The target was a YHS domain-containing protein from Mesorhizobium.

Target sequence: MTSMNRRDALAVLIGLSGALSFAFDTAAHSEEDRLAIKGYDPVAYFTEAKPMIGDPQYQYELDGALYRFASTLHLDLFKADPDRYLPQYQNWCTAALSRGYRLVADPNNWVIHEGRLYVFGGPAGPGKFAADPAVMVSNADANYPRLPDLPKWPPQ

Starting binder sequence: QQEELEALKIAALIVAMALEQLRQMLKNADDEGKLAIAKAMIPVAQVANNLRQTINKLQYELQKEEEEEEEEEGDDDDDDDD

Folding the sequences together gives this model.
Amino acid sequence: MTSMNRRDALAVLIGLSGALSFAFDTAAHSEEDRLAIKGYDPVAYFTEAKPMIGDPQYQYELDGALYRFASTLHLDLFKADPDRYLPQYQNWCTAALSRGYRLVADPNNWVIHEGRLYVFGGPAGPGKFAADPAVMVSNADANYPRLPDLPKWPPQ
Amino acid sequence: QQEELEALKIAALIVAMALEQLRQMLKNADDEGKLAIAKAMIPVAQVANNLRQTINKLQYELQKEEEEEEEEEGDDDDDDDD
């Protein structure tokens, strides 16, 4: 049991502040690693037909992924039927995945196809998807279970 | 194809204006009204998304034709769509 004087109390406060800062930074980094579709609202694509950035105040964790929403209304819609709004391959570019590669999507590039949300890494993705959706979905479905082992796009 | 693309873009603009009007009503509604308006927005947004997919397909087809003409003239496009 240490006796506390002003110098010892200051050292404890500095250490505690450092630990809290590290904990906040670690928590923020951990949240970002779990953050689905860069924090974009998955419901907004269906209700407003546009990408909308979610608010950290309105978030929900599902299957290890953290989803954010632009409103309590979108949060409630998602909680009531998450399978309706979930991006089909989480954060991953559908086109790259269909070719056997990993590429993190930019949620500003999206398609709603047969009531499902797909995201892409670049602006050409939605057009390539529209040319033959069934083939791209079929290939992406086959590769998605292998995701941890897929090479990054572009290929080396 | 260009005439079809322009007509679809006009239709998409009209639907976007309808969604914006519904969004403004949403902002001013109470909780019960917000849910009703949000439910009404879903089918309108579905029309918008269907139009967007058709537009994407036509734009891709027009872009593909342009790229084939450029390849016949000797240049390759660097197509990085991921």
């Amino acid at each position: 049991m240490t006796s506390m004087n002003r110098r010892d109390a200051l050292a404890v406060l500095i250490g505690l502040s450092g630990a809290l800062s590290f904990a906040f930074d670690t928590a923020a980094h951990s949240e970002e690693d779990r953050l689905a579709i860069k924090g974009y609202d998955p419901v907004a694509y269906f209700t407003e037909a546009k990408p909308m950035i979610g608010d950290p105040q309105y978030q929900y964790e599902l299957d290890g992924a953290l989803y954010r929403f632009a409103s309590t209304l979108h949060l409630d819609l998602f909680k009531a039927d998450p399978d309706r709004y979930l991006p089909q391959y989480q954060n991953w570019c559908t086109a790259a995945l269909s070719r056997g590669y990993r590429l993190v999507a930019d949620p500003n590039n999206w398609v709603i196809h047969e009531g499902r949300l797909y995201v892409f890494g670049g602006p050409a993705g939605p057009g390539k998807f529209a040319a033959d959706p069934a083939v791209m979905v079929s290939n992406a479905d086959a590769n998605y279970p292998r995701l941890p082992d897929l090479p990054k796009w572009p290929p080396q | 194809q260009q005439e079809e693309l322009e007509a679809l873009k006009i239709a998409a603009l009209i639907v976007a204006m309808a969604l914006e009007q519904l969004r403004q009503m949403l902002k001013n509604a109470d909780d019960e009204g917000k849910l009703a308006i949000a439910k009404a927005m879903i089918p309108v947004a579905q029309v918008a998304n269907n139009l967007r997919q058709t537009i994407n397909k036509l734009q891709y087809e027009l872009q593909k034709e342009e790229e084939e003409e450029e390849e016949e003239e000797g240049d390759d496009d660097d197509d990085d769509d991921d």

All structures and outcomes described here were computed by a prediction model, not measured, and real binding may differ.

The first step, D79T, left predicted binding essentially unchanged. Neither aspartate nor threonine made steady contact with the target from this position, at the acidic end of the binder's second helix. The starting design remained the incumbent, the best design so far.

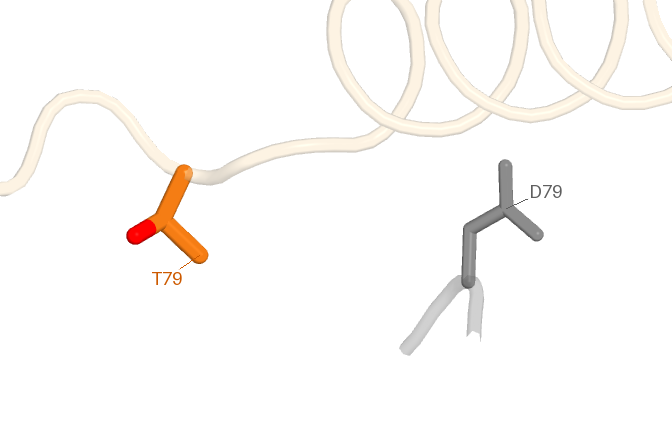
D79T, with the old binder laid onto the new pose, the old side chain gray and the new orange; target residues, blue in other close-ups, are too distant to appear. Here and below, any dashes link polar atoms that lie close in one sampled model; some don't hold up in repeat predictions, and the text doesn't count them.

Next, I42L and A45K together in helix 2 ranked far lower. The binder's Ile42 had grazed target Phe46 and Thr47, and its Ala45 had rested against target Thr47 and Glu48. The variant could not be placed reliably. A long lysine may not fit where a methyl group sat, but neither substitution was tested alone.

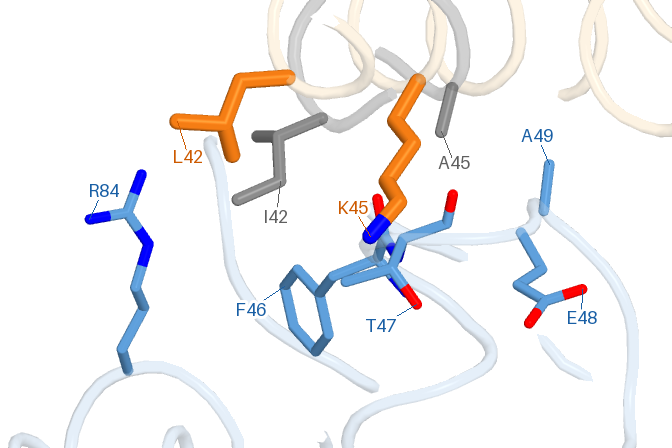
I42L and A45K laid onto the earlier pose, beside target Phe46, Thr47, Glu48, Ala49 and Arg84.

L35I with M41H, also in helix 2, had a strongly negative predicted effect. Ile35 brushed target Leu73, where leucine had made no steady contact. His41 traded methionine's packing against target Glu48 for a hydrogen bond to the backbone of target Thr47, and binder Ala45 lost Glu48 too. Poorer packing around that glutamate plausibly contributed.

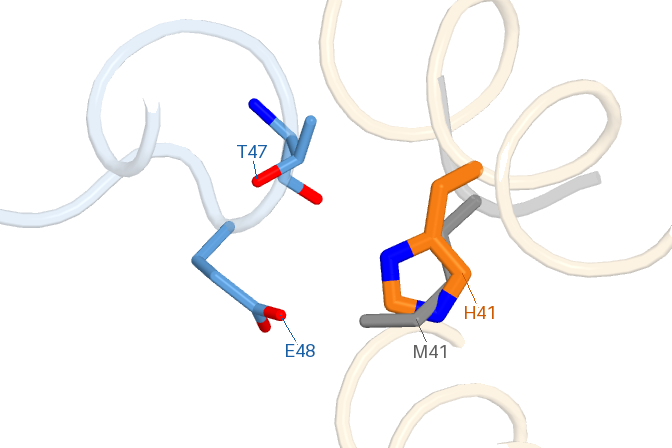
M41H beside target Thr47 and Glu48.

With D79W, the ranking hardly moved. Unlike aspartate, the tryptophan reached target Arg99 and Lys128, while binder Asn49 gained contact with target Trp110. The added contacts brought no evident benefit, and the substitution was not kept.

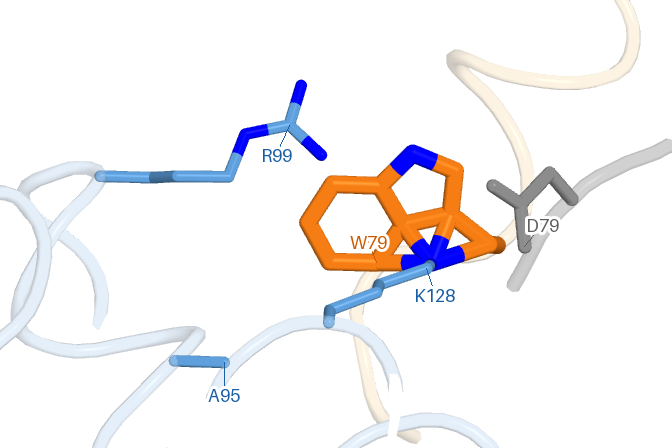
D79W with target Ala95, Arg99 and Lys128.

Predicted binding was greatly reduced by A38R and K57R in helix 2. Arg38 lay against target Leu73, which alanine had only skimmed, and Arg57 kept lysine's contact with target Ala130. Binder Ala45 also gained target Ala49. These contacts do not explain the loss.

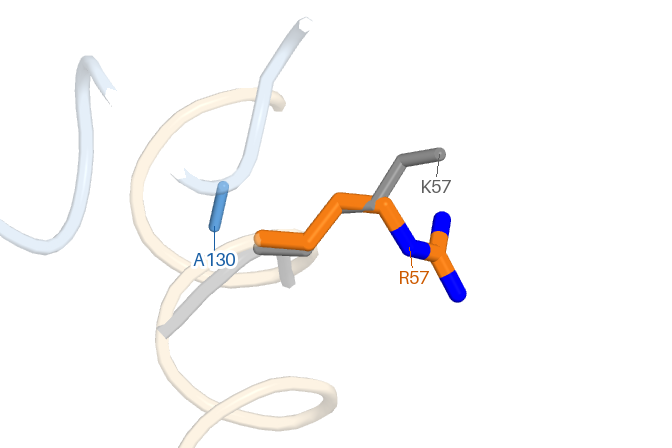
K57R next to target Ala130.

The step combining M41P and R52W ranked far below the incumbent. Met41 had covered target Glu48, while Arg52 had leaned on target Trp110 and hydrogen-bonded to its backbone. No dependable pose emerged for the variant. Proline could distort helix 2, and a rigid indole might not reproduce arginine's reach; either could be responsible.

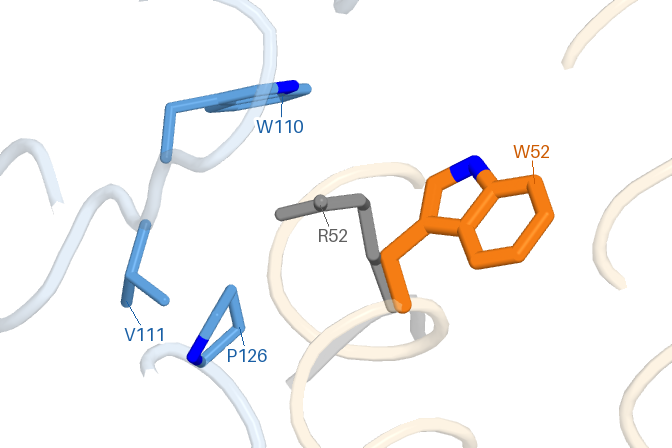
R52W with target Trp110, Val111 and Pro126.

For L19F, in helix 1, the predicted effect was strongly negative. Leucine had lain at the fringe of target Thr47, Glu48 and Ala49. Phenylalanine pressed against Thr47 and Glu48, but binder Ala45 lost target Glu48 and binder Asn49 lost target Ala49. The larger ring seems to have made its contacts at the expense of helix 2.

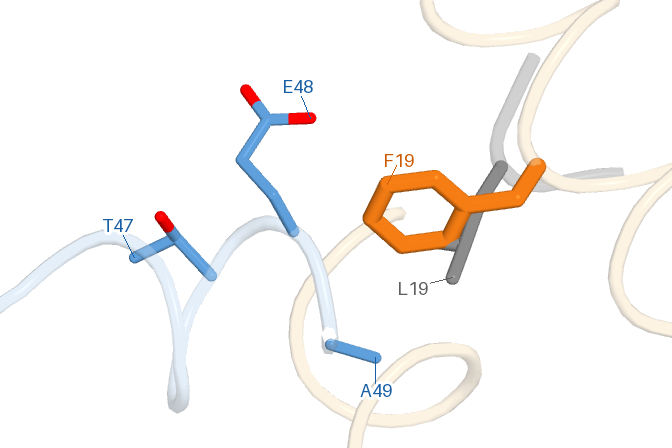
L19F facing target Thr47, Glu48 and Ala49.

N56Y and D79R together left predicted binding about the same. In helix 2, Tyr56 retained asparagine's contact with target Pro126 and added Gly127, while position 79 stayed unengaged. Binder Tyr60, however, lost target Gly127 and Lys128, and binder Asn49 lost target Ala49. Gains and losses may have cancelled.

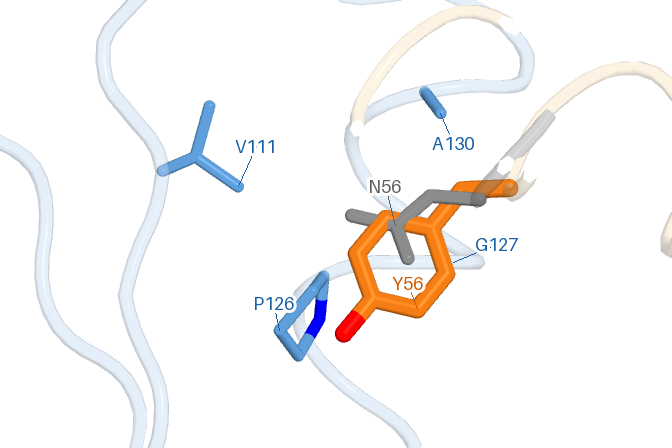
N56Y among target Val111, Pro126, Gly127 and Ala130.

D81F, in the binder's terminal loop, had a neutral predicted effect. Phenylalanine settled against target Arg99 and Trp153, where aspartate had held no steady contact. A probably flexible tail may gain little from such packing. The starting design was still the incumbent.

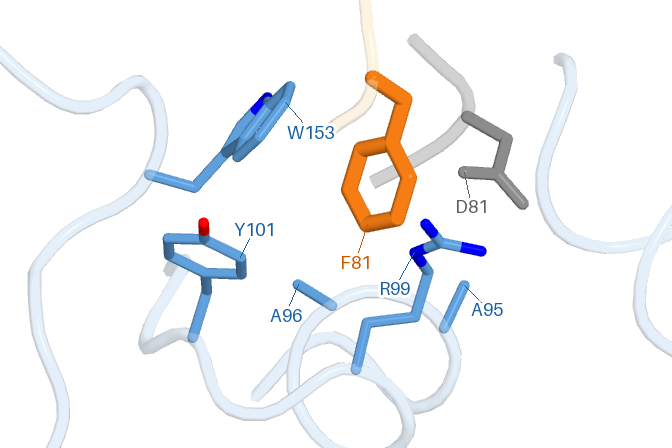
D81F, with the old binder laid onto the new pose, near target Arg99, Tyr101 and Trp153.

I42M ranked higher and became the incumbent. Whereas isoleucine had only grazed target Phe46 and Thr47, methionine packed against Thr47 and Leu77, both in target helices. Its unbranched, flexible side chain probably reached a nonpolar surface that the shorter, branched isoleucine could not.

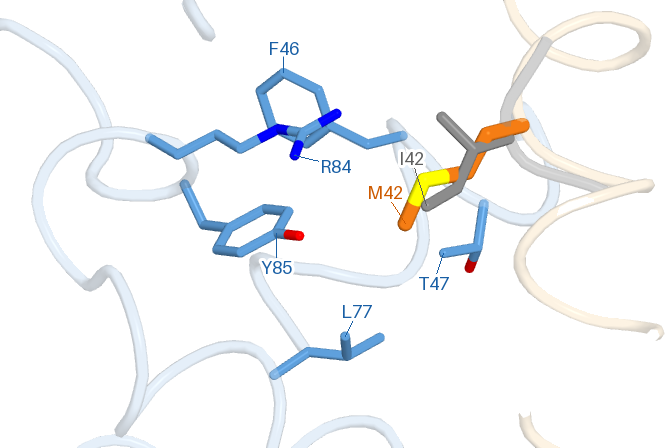
I42M with target Phe46, Thr47, Leu77, Arg84 and Tyr85.

On this new background, N49Y with N56G sharply reduced predicted binding. Asn49 had hydrogen-bonded to the backbone of target Tyr45 and touched Ile112, and Asn56 had met target Pro126. The variant's placement was uncertain. Tyrosine may be too large to preserve that hydrogen bond, and glycine tends to weaken helices, but their effects were not separated.

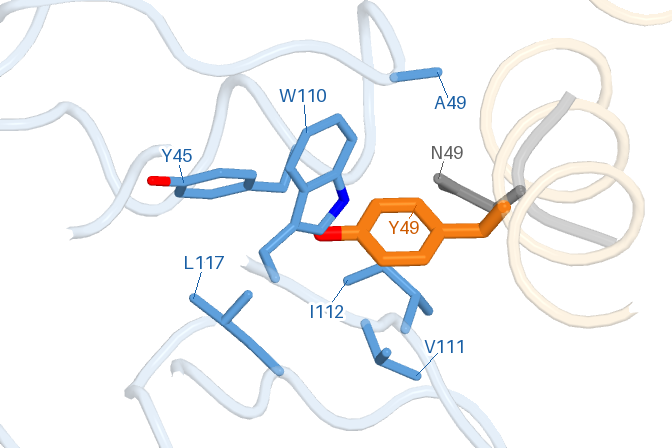
N49Y laid onto the earlier pose, near target Tyr45, Ala49, Trp110 and Ile112.

A45S and R52K, both in helix 2, ranked far lower. Alanine had packed against target Thr47 and Glu48; serine kept Thr47 and hydrogen-bonded to the backbones of target Phe46 and Glu48. Lys52 preserved arginine's packing and backbone hydrogen bond at target Trp110. The contacts offer no clear explanation, though burying a hydroxyl or losing the broad guanidinium group could be costly.

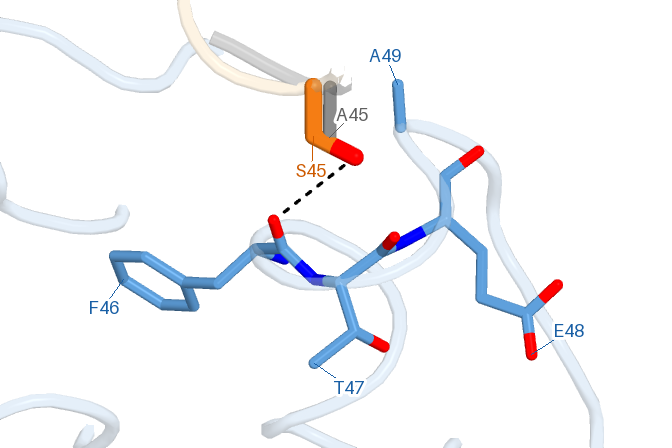
A45S against target Phe46, Thr47, Glu48 and Ala49.

The predicted effect of K34W, early in helix 2, was strongly negative. Tryptophan lay against target Leu73, which lysine had scarcely reached. That contact does not account for the decline, although the earlier variant containing Arg38 had also added bulk near this leucine and fared poorly.

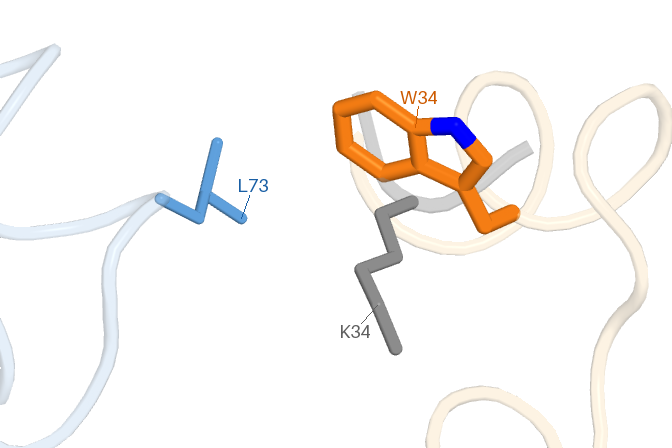
K34W beside target Leu73.

D82F, at the binder's C-terminus, ranked about level with the incumbent. Aspartate had skimmed target Gly121 and Gly122. Phenylalanine nestled among target Cys93, Ala95, Ala96, Arg99, Leu103 and Trp153, with backbone-to-backbone hydrogen bonds to Gly122 and Gly125. Binder Asp79 also gained a backbone hydrogen bond with target Arg99. Even this extensive docking of the tail gave no advantage, and it was not retained.

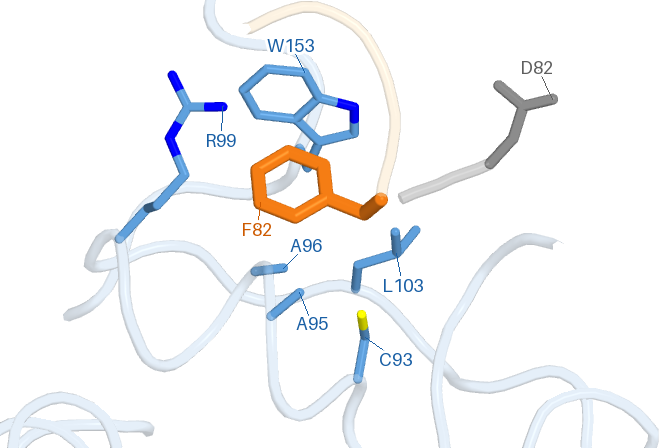
D82F, with the old binder laid onto the new pose, among target Cys93, Ala95, Ala96, Arg99, Leu103 and Trp153.

Predicted binding was effectively unchanged by D81P. In the incumbent's model, Asp81 now formed a salt bridge with target Arg99 and touched Trp153. Proline gave up both without apparent cost, suggesting that they contributed little. The incumbent stayed as it was.

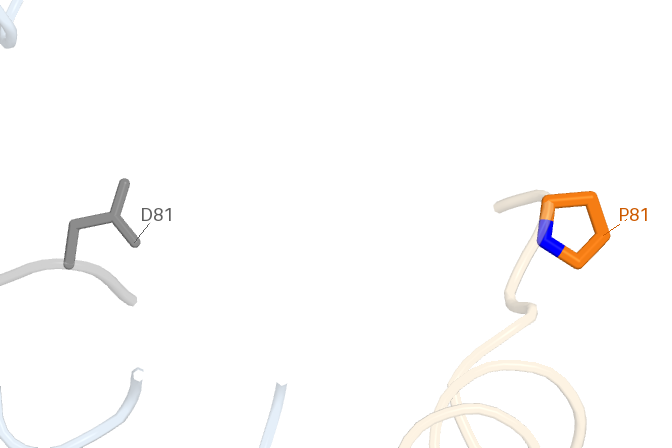
D81P, with the old binder laid onto the new pose and no target residue near enough to draw.

Q53F combined with D81P improved predicted binding, and both were carried forward. In helix 2, Gln53 had hydrogen-bonded to target His113; phenylalanine instead packed against target Val111, His113, Phe129 and Ala130. Pro81 again shed its predecessor's contacts. Because D81P alone had been neutral, the gain most likely came from Phe53, whose ring appears better suited than an amide to this largely nonpolar patch between strand and helix.

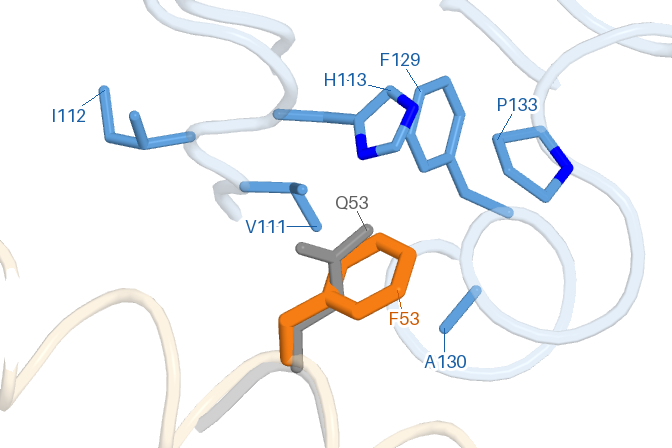
Q53F among target Val111, Ile112, His113, Phe129, Ala130 and Pro133.

D82F, repeated on the new incumbent, made no appreciable difference to the ranking and was not kept. This time neither residue held steady contact with the target, consistent with the earlier docking of the tail being incidental.

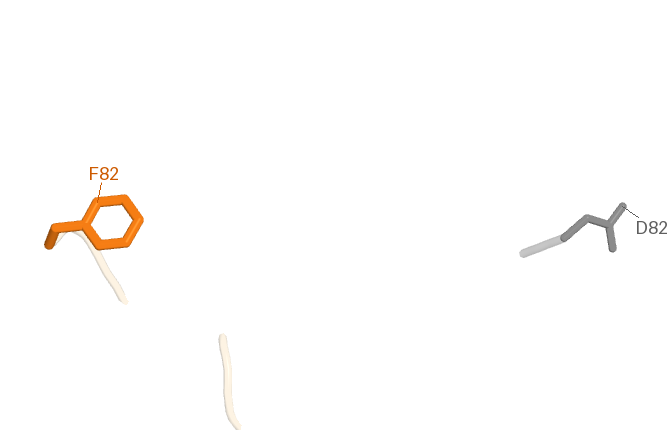
D82F, with the old binder laid onto the new pose and no target residue within drawing distance.

The best design overall carried I42M, Q53F and D81P. It ranked higher than the start, and its interface was predicted with confidence.

Final binder sequence: QQEELEALKIAALIVAMALEQLRQMLKNADDEGKLAIAKAMMPVAQVANNLRFTINKLQYELQKEEEEEEEEEGDDDDDDPD

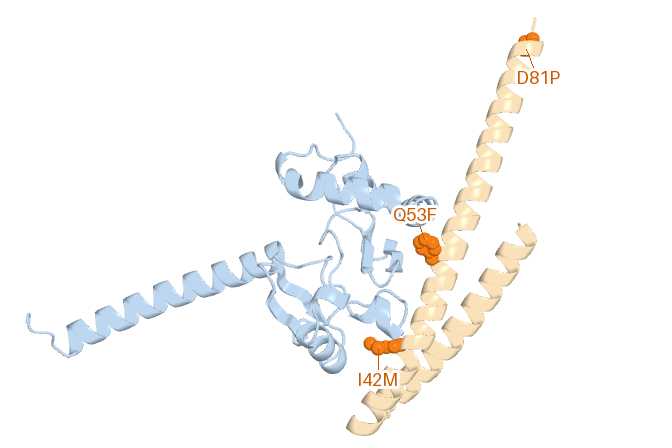
The final complex, with the target pale blue, the binder pale orange and the side chains from I42M, Q53F and D81P as orange spheres.

Against this target, the predictions favored an interface carried by helix 2, with a flexible hydrophobic residue at binder position 42 reaching target Thr47 and Leu77, and an aromatic ring at 53 covering target Val111, His113, Phe129 and Ala130. The favored design kept Met41 and a small Ala45 against target Glu48, joined by Arg23 from helix 1. Its Asn49 and Arg52 hydrogen-bonded to the target backbone at Tyr45 and Trp110, respectively, while its Asn56, Lys57 and Tyr60 lined the target helix from Pro126 to Ala131.

The predictions disfavored large aromatics at binder positions 19 and 34, the paired arginines at 38 and 57, and every variant that altered 41, 45, 49 or 52, although those positions were changed only in double substitutions. They were indifferent to changes in the acidic tail, however extensive its modelled contacts became.